The surface covered by this antibody Fv was mostly helical: a stretch near the N-terminus of a bacterial transcriptional regulator, where acidic side chains lay beside a small hydrophobic patch, together with the following loop and parts of neighbouring helices. All structures and outcomes described here were computed, and none was measured in an experiment.

Target sequence: MKVTSASQLSHLLQESRKEQGLSQSNTAQKVGIRQDTVSKFENAPEGTRLDTLFKLLAALDLELEVRPRGEQASSDTEQWKEEW

Starting Fv: VH: QVQLVQSGAEVKKPGASVKVSCKASGYTFTDHGIHWVRQAPGQGLEWIGYISLSLGFSYYNQKFKNRVTMTRDTSTSTAYMELSRLRSEDTAVYYCARMAVYDSSGPTRETIWGQGTTLTVSS VL: DIQMTQSPSSLSASVGDRVTITCKASQSLSNILSHNFNWYQQKPGKAPKLLIYAASNLASGVPSRFSGSGSGTDFTLTISPVQAEDFATYYCQQHRGFRLTFGAGTKLELK

Modelled complex:
Amino acid sequence: MKVTSASQLSHLLQESRKEQGLSQSNTAQKVGIRQDTVSKFENAPEGTRLDTLFKLLAALDLELEVRPRGEQASSDTEQWKEEW
Amino acid sequence: QVQLVQSGAEVKKPGASVKVSCKASGYTFTDHGIHWVRQAPGQGLEWIGYISLSLGFSYYNQKFKNRVTMTRDTSTSTAYMELSRLRSEDTAVYYCARMAVYDSSGPTRETIWGQGTTLTVSS
Amino acid sequence: DIQMTQSPSSLSASVGDRVTITCKASQSLSNILSHNFNWYQQKPGKAPKLLIYAASNLASGVPSRFSGSGSGTDFTLTISPVQAEDFATYYCQQHRGFRLTFGAGTKLELK
């Protein structure tokens, strides 16, 4: 998914958490942060430390890919993935 | 009560399209995404795709690429799956399902499935 | 693209037996935090019912004679003792990255 704001990112990660059957508490415990830190990220992500963000990505088996703005096609995305 | 209610059975000819609806009730529609799954007669379960009801993004099984479109209407709490260029092998029961086992109130420990929509594709 | 290999395709059992169904994924479904792996039961004419989520947790209302185990690529569903209502088809499922793959299914039949 293309994400262009902290709010979209927090909603995406929350949705991923729910689809994986994880509570905020379970997610926090698995990466050694407080449950209220997960809650703050999901509800008000703009103040979240980058360190916290990468812990949450690891907790959810997600990774970030940075691309030039405007570069998007599902075929091209899969071709890029294979070349990396 | 939490439920997903699907549209009725469809009979189609090869080459036509079908659009199945899935209306949610008993919970906040956009809190969970919806999966679409089908089952041909005597066969196993086959995943078609996922739609985020809050963000609107979709992931499709590559087998159905360019033939399937998933949409939603948040004003009616209804998700849709449209399958085009129908073939006889598309004859199946089509399910919508909410598969997240947690919500804002804690663990639900269950999945919610629609009753299924039977599609028959025949000449 | 994650493949799910479920075995056996069918088995016969009597009430009171212990049965084991296995599922193997082509990639790990476990990370340090989660198992993206479920078991479902399906009876004819009905939608699938969740039995086990996160490899080993019982779903709501599922009796303790069902248990799940495994991690990584290898997962097991055990039914002990088998009851009359357990004759059904069972599916494993991976759900990594919003995508699902189901195993081909295992039909448990009365001997």

HC and LC mark the binder's heavy and light chains, and residues without either prefix belong to the target. Numbering runs sequentially along each chain and follows no antibody scheme.

At the start, HC Leu55 and HC Phe57 covered Met1 and Leu12. HC Tyr50 and HC Ser52 hydrogen-bonded to Glu15, and HC His35 to Glu19. LC Phe98 lay along the same helix, while LC Arg96 formed a salt bridge with Asp61. Each trial mutated the incumbent, the best design so far, and mutations were carried forward only if the result ranked higher.

## Trial 1: HC S52R and L55F

With HC S52R and L55F in CDR-H2, the design ranked far lower than the start. HC Ser52 had hydrogen-bonded to Glu15, and HC Leu55 had rested against Met1, His11 and Leu12. The variant could not be placed reliably on the target, so its contacts were unknown. The larger side chains may have crowded the helix, but neither could be blamed individually.

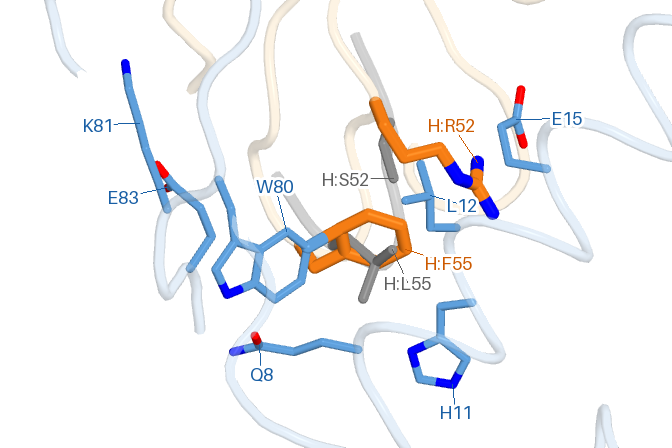
HC S52R and L55F, with old side chains in gray, new ones in orange, and target residues including His11, Leu12 and Glu15 in blue. In every panel, a dashed line is a polar contact in that particular model; the text goes by what most predictions agree on, which may be fewer bonds.

## Trial 2: LC L100W

LC L100W, in CDR-L3, outperformed the start in silico and became the incumbent. The leucine had made no lasting contact, and the tryptophan only grazed Glu19. However, the binder shifted: HC Met99 met Glu19 and HC Val101 replaced HC Ala100 against Lys18, while HC Tyr102 drew back from Leu22 and Ser23. The large ring probably acted indirectly, by changing how CDR-H3 sat.

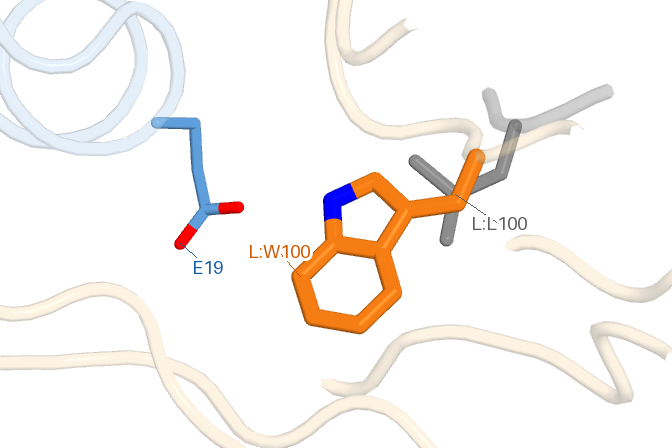
LC L100W with target Glu19.

## Trial 3: HC M99Y and Y102T

The CDR-H3 mutations HC M99Y and Y102T left the ranking about the same. HC Tyr99 kept the methionine's contact with Glu19 and also reached Gly21, while HC Thr102 brushed Ser23 as the tyrosine had. HC Arg109 gained a hydrogen bond to the Gly21 backbone and HC Tyr50 lost its packing against Glu15, an exchange with no net benefit.

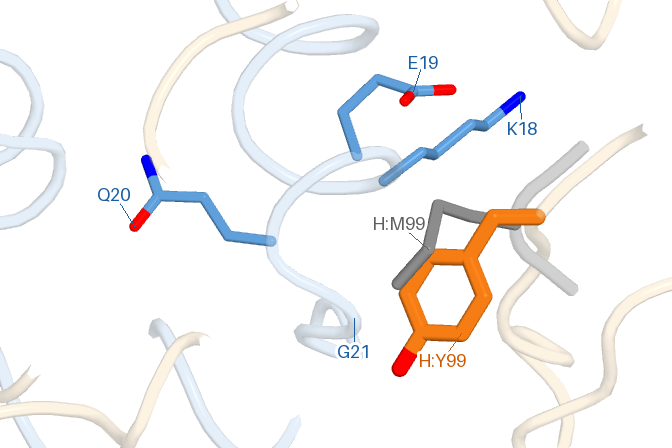
HC M99Y with target Lys18 through Gly21.

## Trial 4: HC D31W

In CDR-H1, HC D31W was predicted to be harmless, though no better than the incumbent. Both aspartate and tryptophan hydrogen-bonded to Lys18 through their own backbone. Such a bond needs no particular side chain, which probably explained why so large a change in size and charge was tolerated.

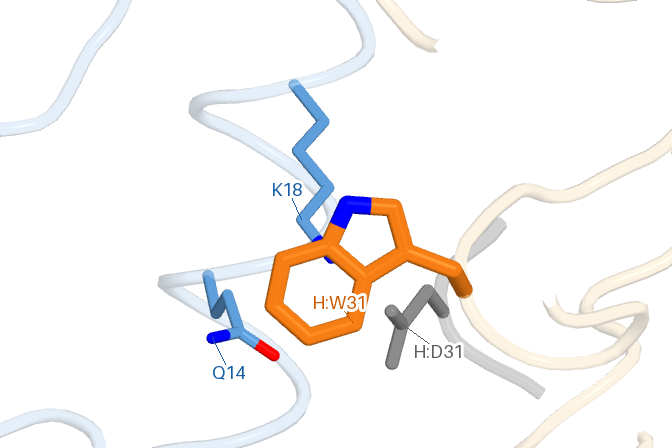
HC D31W with target Gln14 and Lys18.

## Trial 5: HC P107A

HC P107A ranked about level with the incumbent. Neither residue at this CDR-H3 position touched the target consistently. Proline restricts the backbone, but that restraint apparently mattered little here.

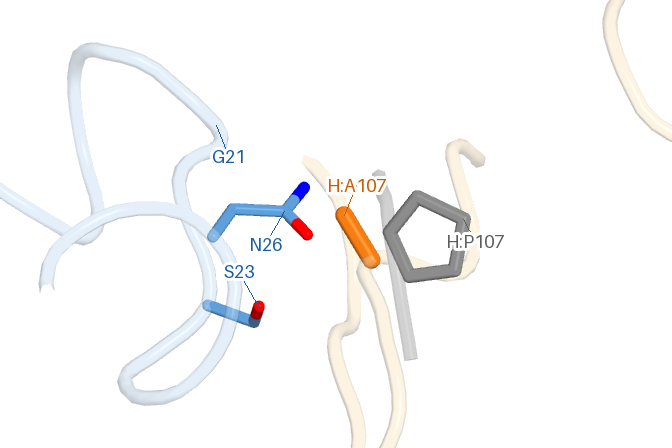
HC P107A with target Gly21, Ser23 and Asn26.

## Trial 6: HC A100G and LC L33A

Together, HC A100G in CDR-H3 and LC L33A in CDR-L1 were predicted to improve binding, and both were kept. HC Gly100 lightly touched Lys18 and Gly21, where the alanine had lacked a stable contact. LC Ala33 retained the leucine's contacts with Leu22 and Lys30 but gave up Ala59 and Leu60.

Nearby, LC Ile32 settled against Ala58 and LC Ser34 bonded to the Gln20 backbone, although HC Arg109 came close to the similarly charged Lys18. Smaller side chains may have let the loops fit better, but the contributions of the two mutations could not be separated.

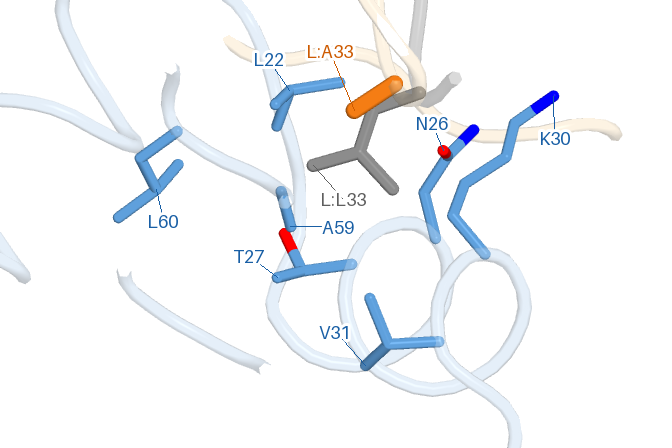
LC L33A with target residues including Leu22, Lys30, Ala59 and Leu60.

## Trial 7: LC I32G and R96K

Pairing LC I32G in CDR-L1 with LC R96K in CDR-L3 made little difference to the ranking. Lysine preserved the salt bridge to Asp61, suggesting that either positive side chain served. LC Gly32 lost the isoleucine's contact with Ala58 and only skimmed Lys30. Its neighbours lost packing too, perhaps offset by new hydrogen bonds from LC Asn31 to Lys30 and Ala59.

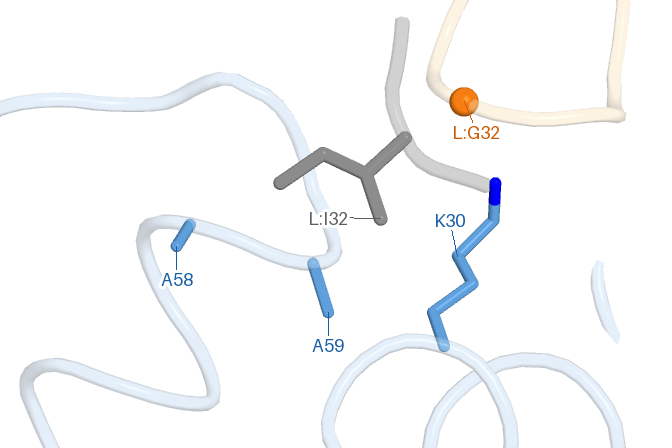
LC I32G with target Lys30, Ala58 and Ala59.

## Trial 8: HC M99L and LC N31M

HC M99L in CDR-H3 and LC N31M in CDR-L1 were jointly neutral in silico. HC Leu99 lay against Glu19 as methionine had. LC Met31 lost the asparagine's bond to Gln20 and its contact with Asp61, but LC His35 formed its own bond to Gln20, possibly compensating.

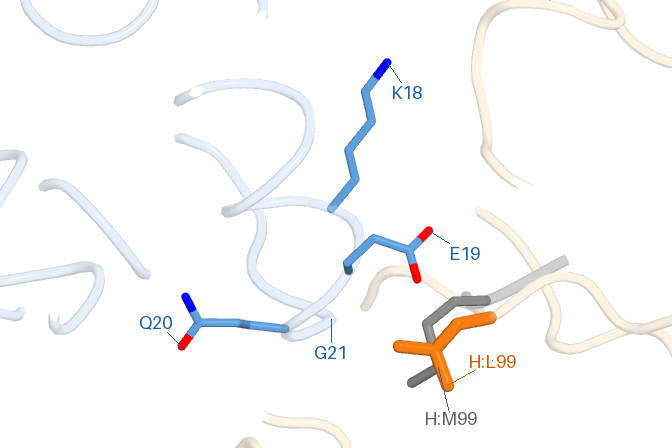
HC M99L with target Lys18 through Gly21.

## Trial 9: HC S54L and LC A33G

The design carrying HC S54L in CDR-H2 and LC A33G in CDR-L1 ranked higher and became the incumbent. HC Leu54 exchanged the serine's hydrogen bond to Glu15 for packing against His11, whose ring offers a surface for a nonpolar side chain. LC Gly33 gave up the alanine's contacts with Leu22 and Lys30.

Elsewhere, HC Tyr102 settled onto Gly21, HC Asp103 bonded to Asn26, and the LC Asn31 backbone bonded to Lys30. HC Arg109 left the vicinity of Lys18, while LC Asn31 and LC Ser34 lost their bonds to Gln20. New packing, loop flexibility or reduced repulsion could each have contributed, and neither mutation was tested alone.

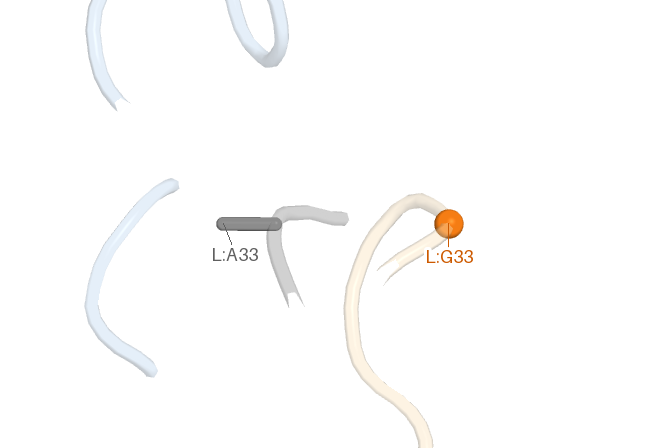
LC A33G, with the old binder laid onto the new pose and no target residue near enough to draw.

## Trial 10: HC G100A and LC G33L

HC G100A and LC G33L, which restored the starting residues in CDR-H3 and CDR-L1, underperformed the incumbent in silico by a wide margin. LC Leu33 gained contact with Lys30, but HC Ala100 lost the glycine's light touch on Lys18 and Gly21. The binder moved, breaking the bonds from HC Tyr102 to Gly21 and HC Asp103 to Asn26. At least one of these positions seemed to benefit from glycine's small size or backbone freedom.

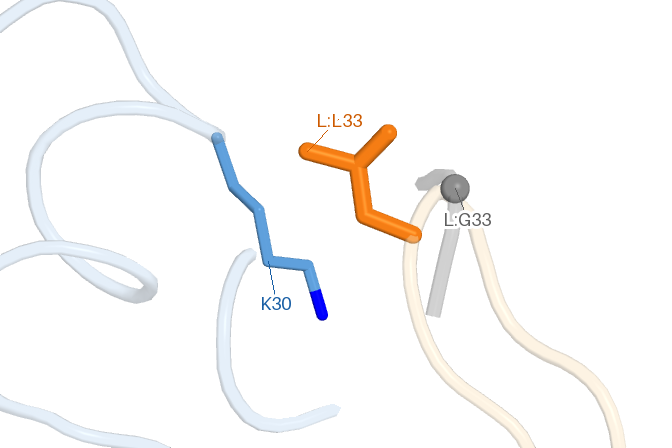
LC G33L with target Lys30.

## Trial 11: HC S52K and L55M

In CDR-H2, HC S52K with L55M was predicted to impair binding. HC Lys52 replaced the serine's hydrogen bond to Glu15 with a salt bridge. HC Met55, however, merely grazed Gln8 and His11, where leucine had covered Met1, His11 and Leu12, and HC Phe57 lifted off Leu12 and Glu15. The new charge pair apparently did not repay the lost packing.

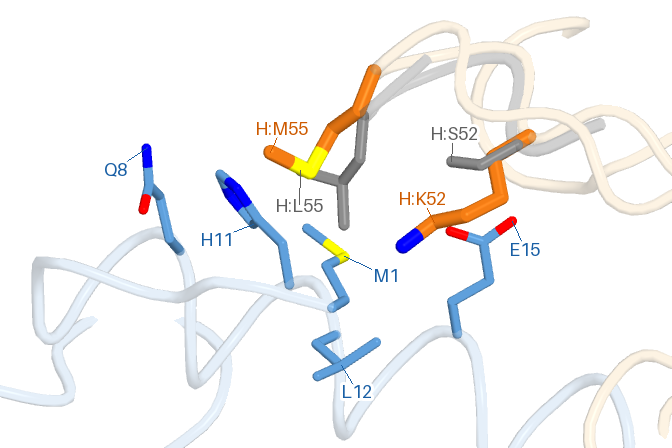
HC S52K and L55M with target Met1, Gln8, His11, Leu12 and Glu15.

## Trial 12: HC M99Y

On its own, HC M99Y ranked about the same as the incumbent. Tyrosine again added Gly21 to the Glu19 contact. The rest of CDR-H3 traded interactions: HC Val101 and HC Arg109 engaged Gly21, while HC Tyr102 and HC Asp103 lost their hydrogen bonds.

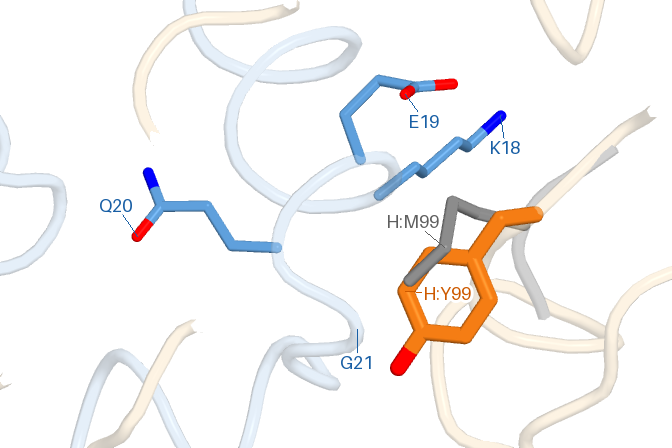
HC M99Y with target Lys18, Glu19, Gln20 and Gly21.

## Trial 13: LC L29I and R99L

LC L29I in CDR-L1 and LC R99L in CDR-L3 were predicted to be harmless, without advantage. LC position 29 had no persistent contact in either form, and LC position 99 swapped a glancing contact with Asp76 for one with Trp80. Both appeared peripheral.

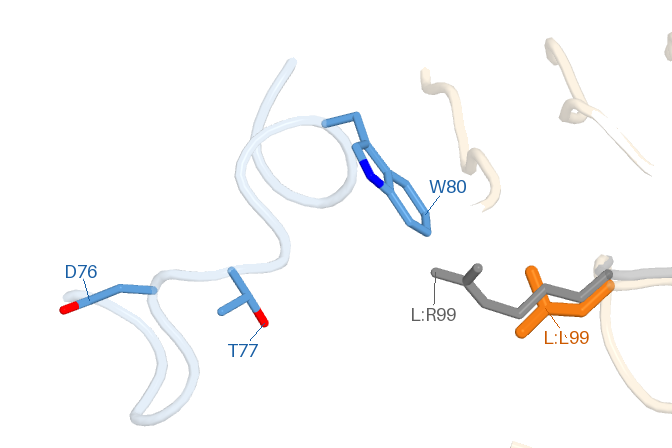
LC R99L with target Asp76, Thr77 and Trp80.

## Trial 14: HC Y102S

The ranking held roughly steady with HC Y102S in CDR-H3. Tyrosine had lain against Gly21 and bonded to it backbone to backbone, whereas serine only brushed Ser23. The binder also shifted, and HC Asp103 released Asn26. The contacts did not explain why these losses were tolerated.

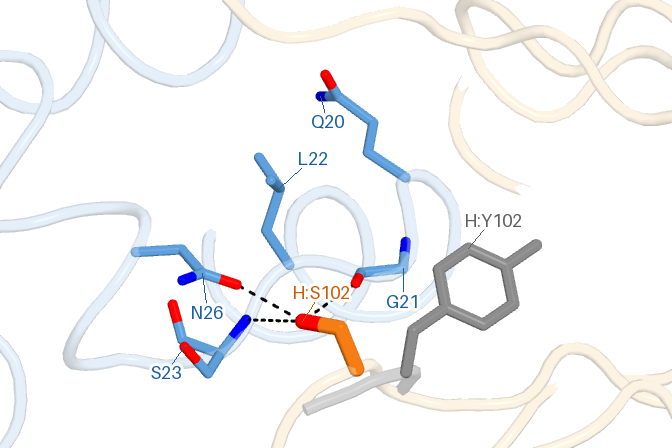
HC Y102S with target Gln20 through Ser23 and Asn26.

## Trial 15: HC Y59D

HC Y59D, in CDR-H2, neither outperformed nor underperformed the incumbent in silico. The tyrosine had only faint contacts with Met1 and Asp76, so there was probably little to lose when aspartate made no stable ones. HC Phe57 also left Glu15 without evident cost.

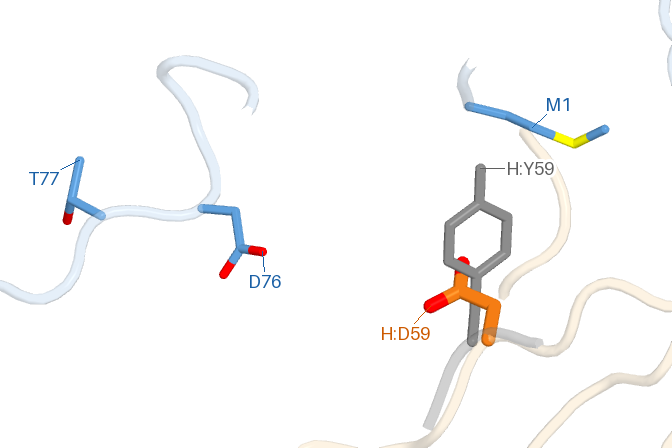
HC Y59D with target Met1, Asp76 and Thr77.

## Trial 16: HC L54F and Y102P

Combining HC L54F in CDR-H2 with HC Y102P in CDR-H3 gave a similar rank to the incumbent's. Phenylalanine rested on His11 as leucine had, consistent with either nonpolar group suiting that spot. HC Pro102 kept just a light touch on Gly21, and the hydrogen bonds to Gly21 and Asn26 again seemed dispensable.

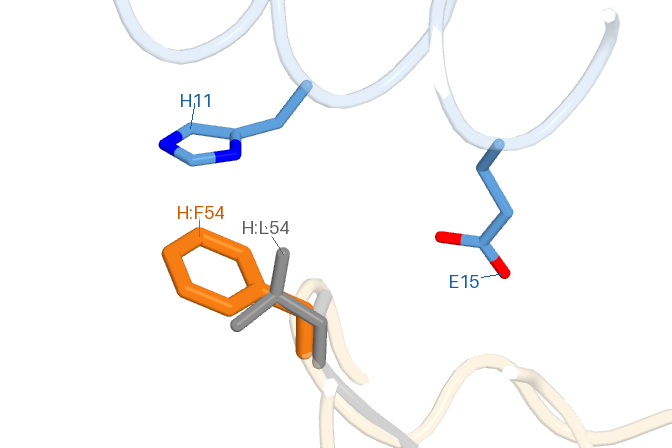
HC L54F with target His11 and Glu15.

## Trial 17: HC L55H and LC S34G

HC L55H in CDR-H2 with LC S34G in CDR-L1 was predicted to be very harmful. HC His55 touched and hydrogen-bonded to His11 but lost the leucine's contacts with Met1 and Leu12. LC Gly34 lost the serine's bond and packing with Lys30, and the binder shifted as CDR-L1 changed partners. A polar ring may have suited the hydrophobic patch poorly, though removing the serine could have mattered as much.

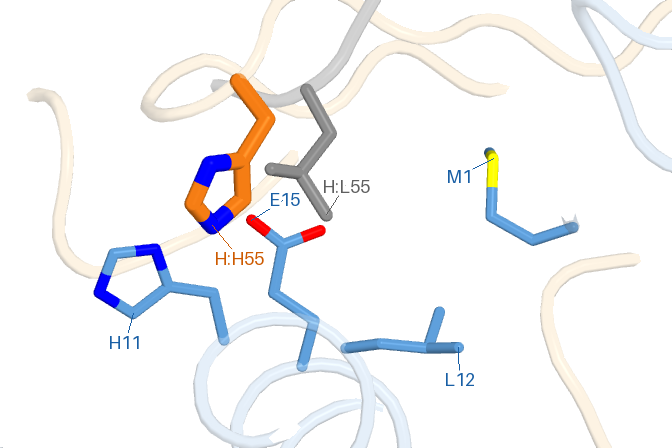
HC L55H with target Met1, His11, Leu12 and Glu15.

## Trial 18: HC Y59F

Removing a CDR-H2 hydroxyl through HC Y59F left the rank essentially unchanged. Phenylalanine packed against Met1, which tyrosine had only grazed, but HC Leu55 lost its own contact there. One apparently substituted for the other.

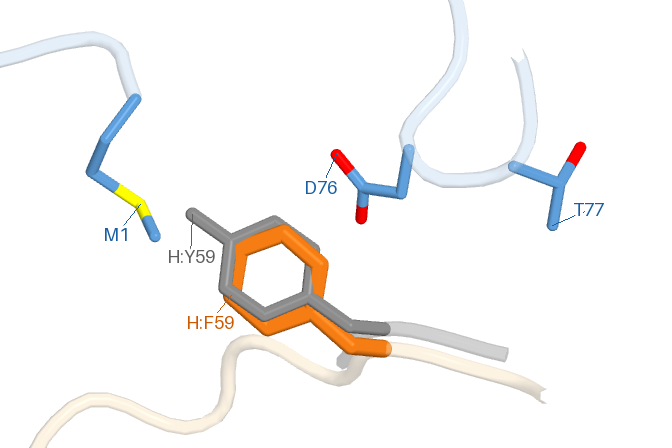
HC Y59F with target Met1, Asp76 and Thr77.

## The final design

The best design came from trial 9 and ranked far higher than the start, with a confidently predicted interface. It carried HC S54L, HC A100G, LC L33G and LC L100W.

Final Fv: VH: QVQLVQSGAEVKKPGASVKVSCKASGYTFTDHGIHWVRQAPGQGLEWIGYISLLLGFSYYNQKFKNRVTMTRDTSTSTAYMELSRLRSEDTAVYYCARMGVYDSSGPTRETIWGQGTTLTVSS VL: DIQMTQSPSSLSASVGDRVTITCKASQSLSNIGSHNFNWYQQKPGKAPKLLIYAASNLASGVPSRFSGSGSGTDFTLTISPVQAEDFATYYCQQHRGFRWTFGAGTKLELK

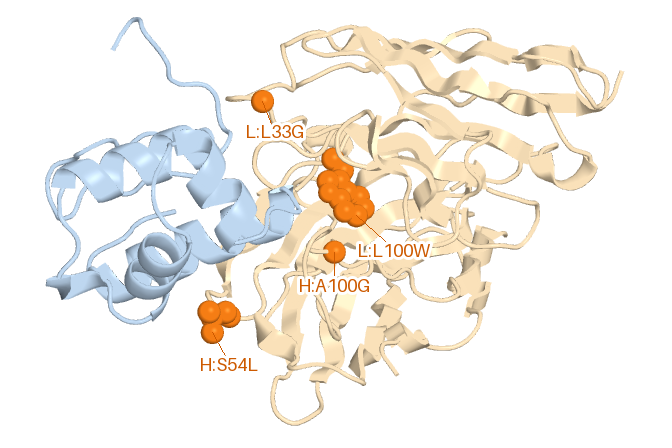
The final complex, with the target in pale blue, the binder in pale orange, and side chains that differ from the start as orange spheres.

## What the target wanted from a binder

The predictions favored nonpolar cover over Met1, His11 and Leu12, supplied by HC Leu55, HC Phe57 and LC Phe98, with leucine or phenylalanine at HC position 54. Beside this patch, the best design offered hydroxyls to Glu15 from HC Tyr50 and HC Ser52. HC His35 and LC His95 bonded to Glu19, LC Asn36 to Gln20, and LC Ser34 to Lys30. Several of these binder residues were never mutated, so their importance rested on modelled contacts alone. Asp61 accepted arginine or lysine at LC position 96.

The models also preferred tryptophan at LC position 100 and the pairing of glycines at HC position 100 and LC position 33, all of which seemed to act more through loop placement than direct contact. HC positions 31, 59, 99 and 102 tolerated varied side chains.

The changes to avoid, each seen only in paired mutations, were long basic residues at HC position 52, replacement of HC Leu55, loss of LC Ser34, and restored bulk at the two glycines. In these predictions, a new salt bridge or hydrogen bond did not rescue designs that loosened their cover of the hydrophobic patch.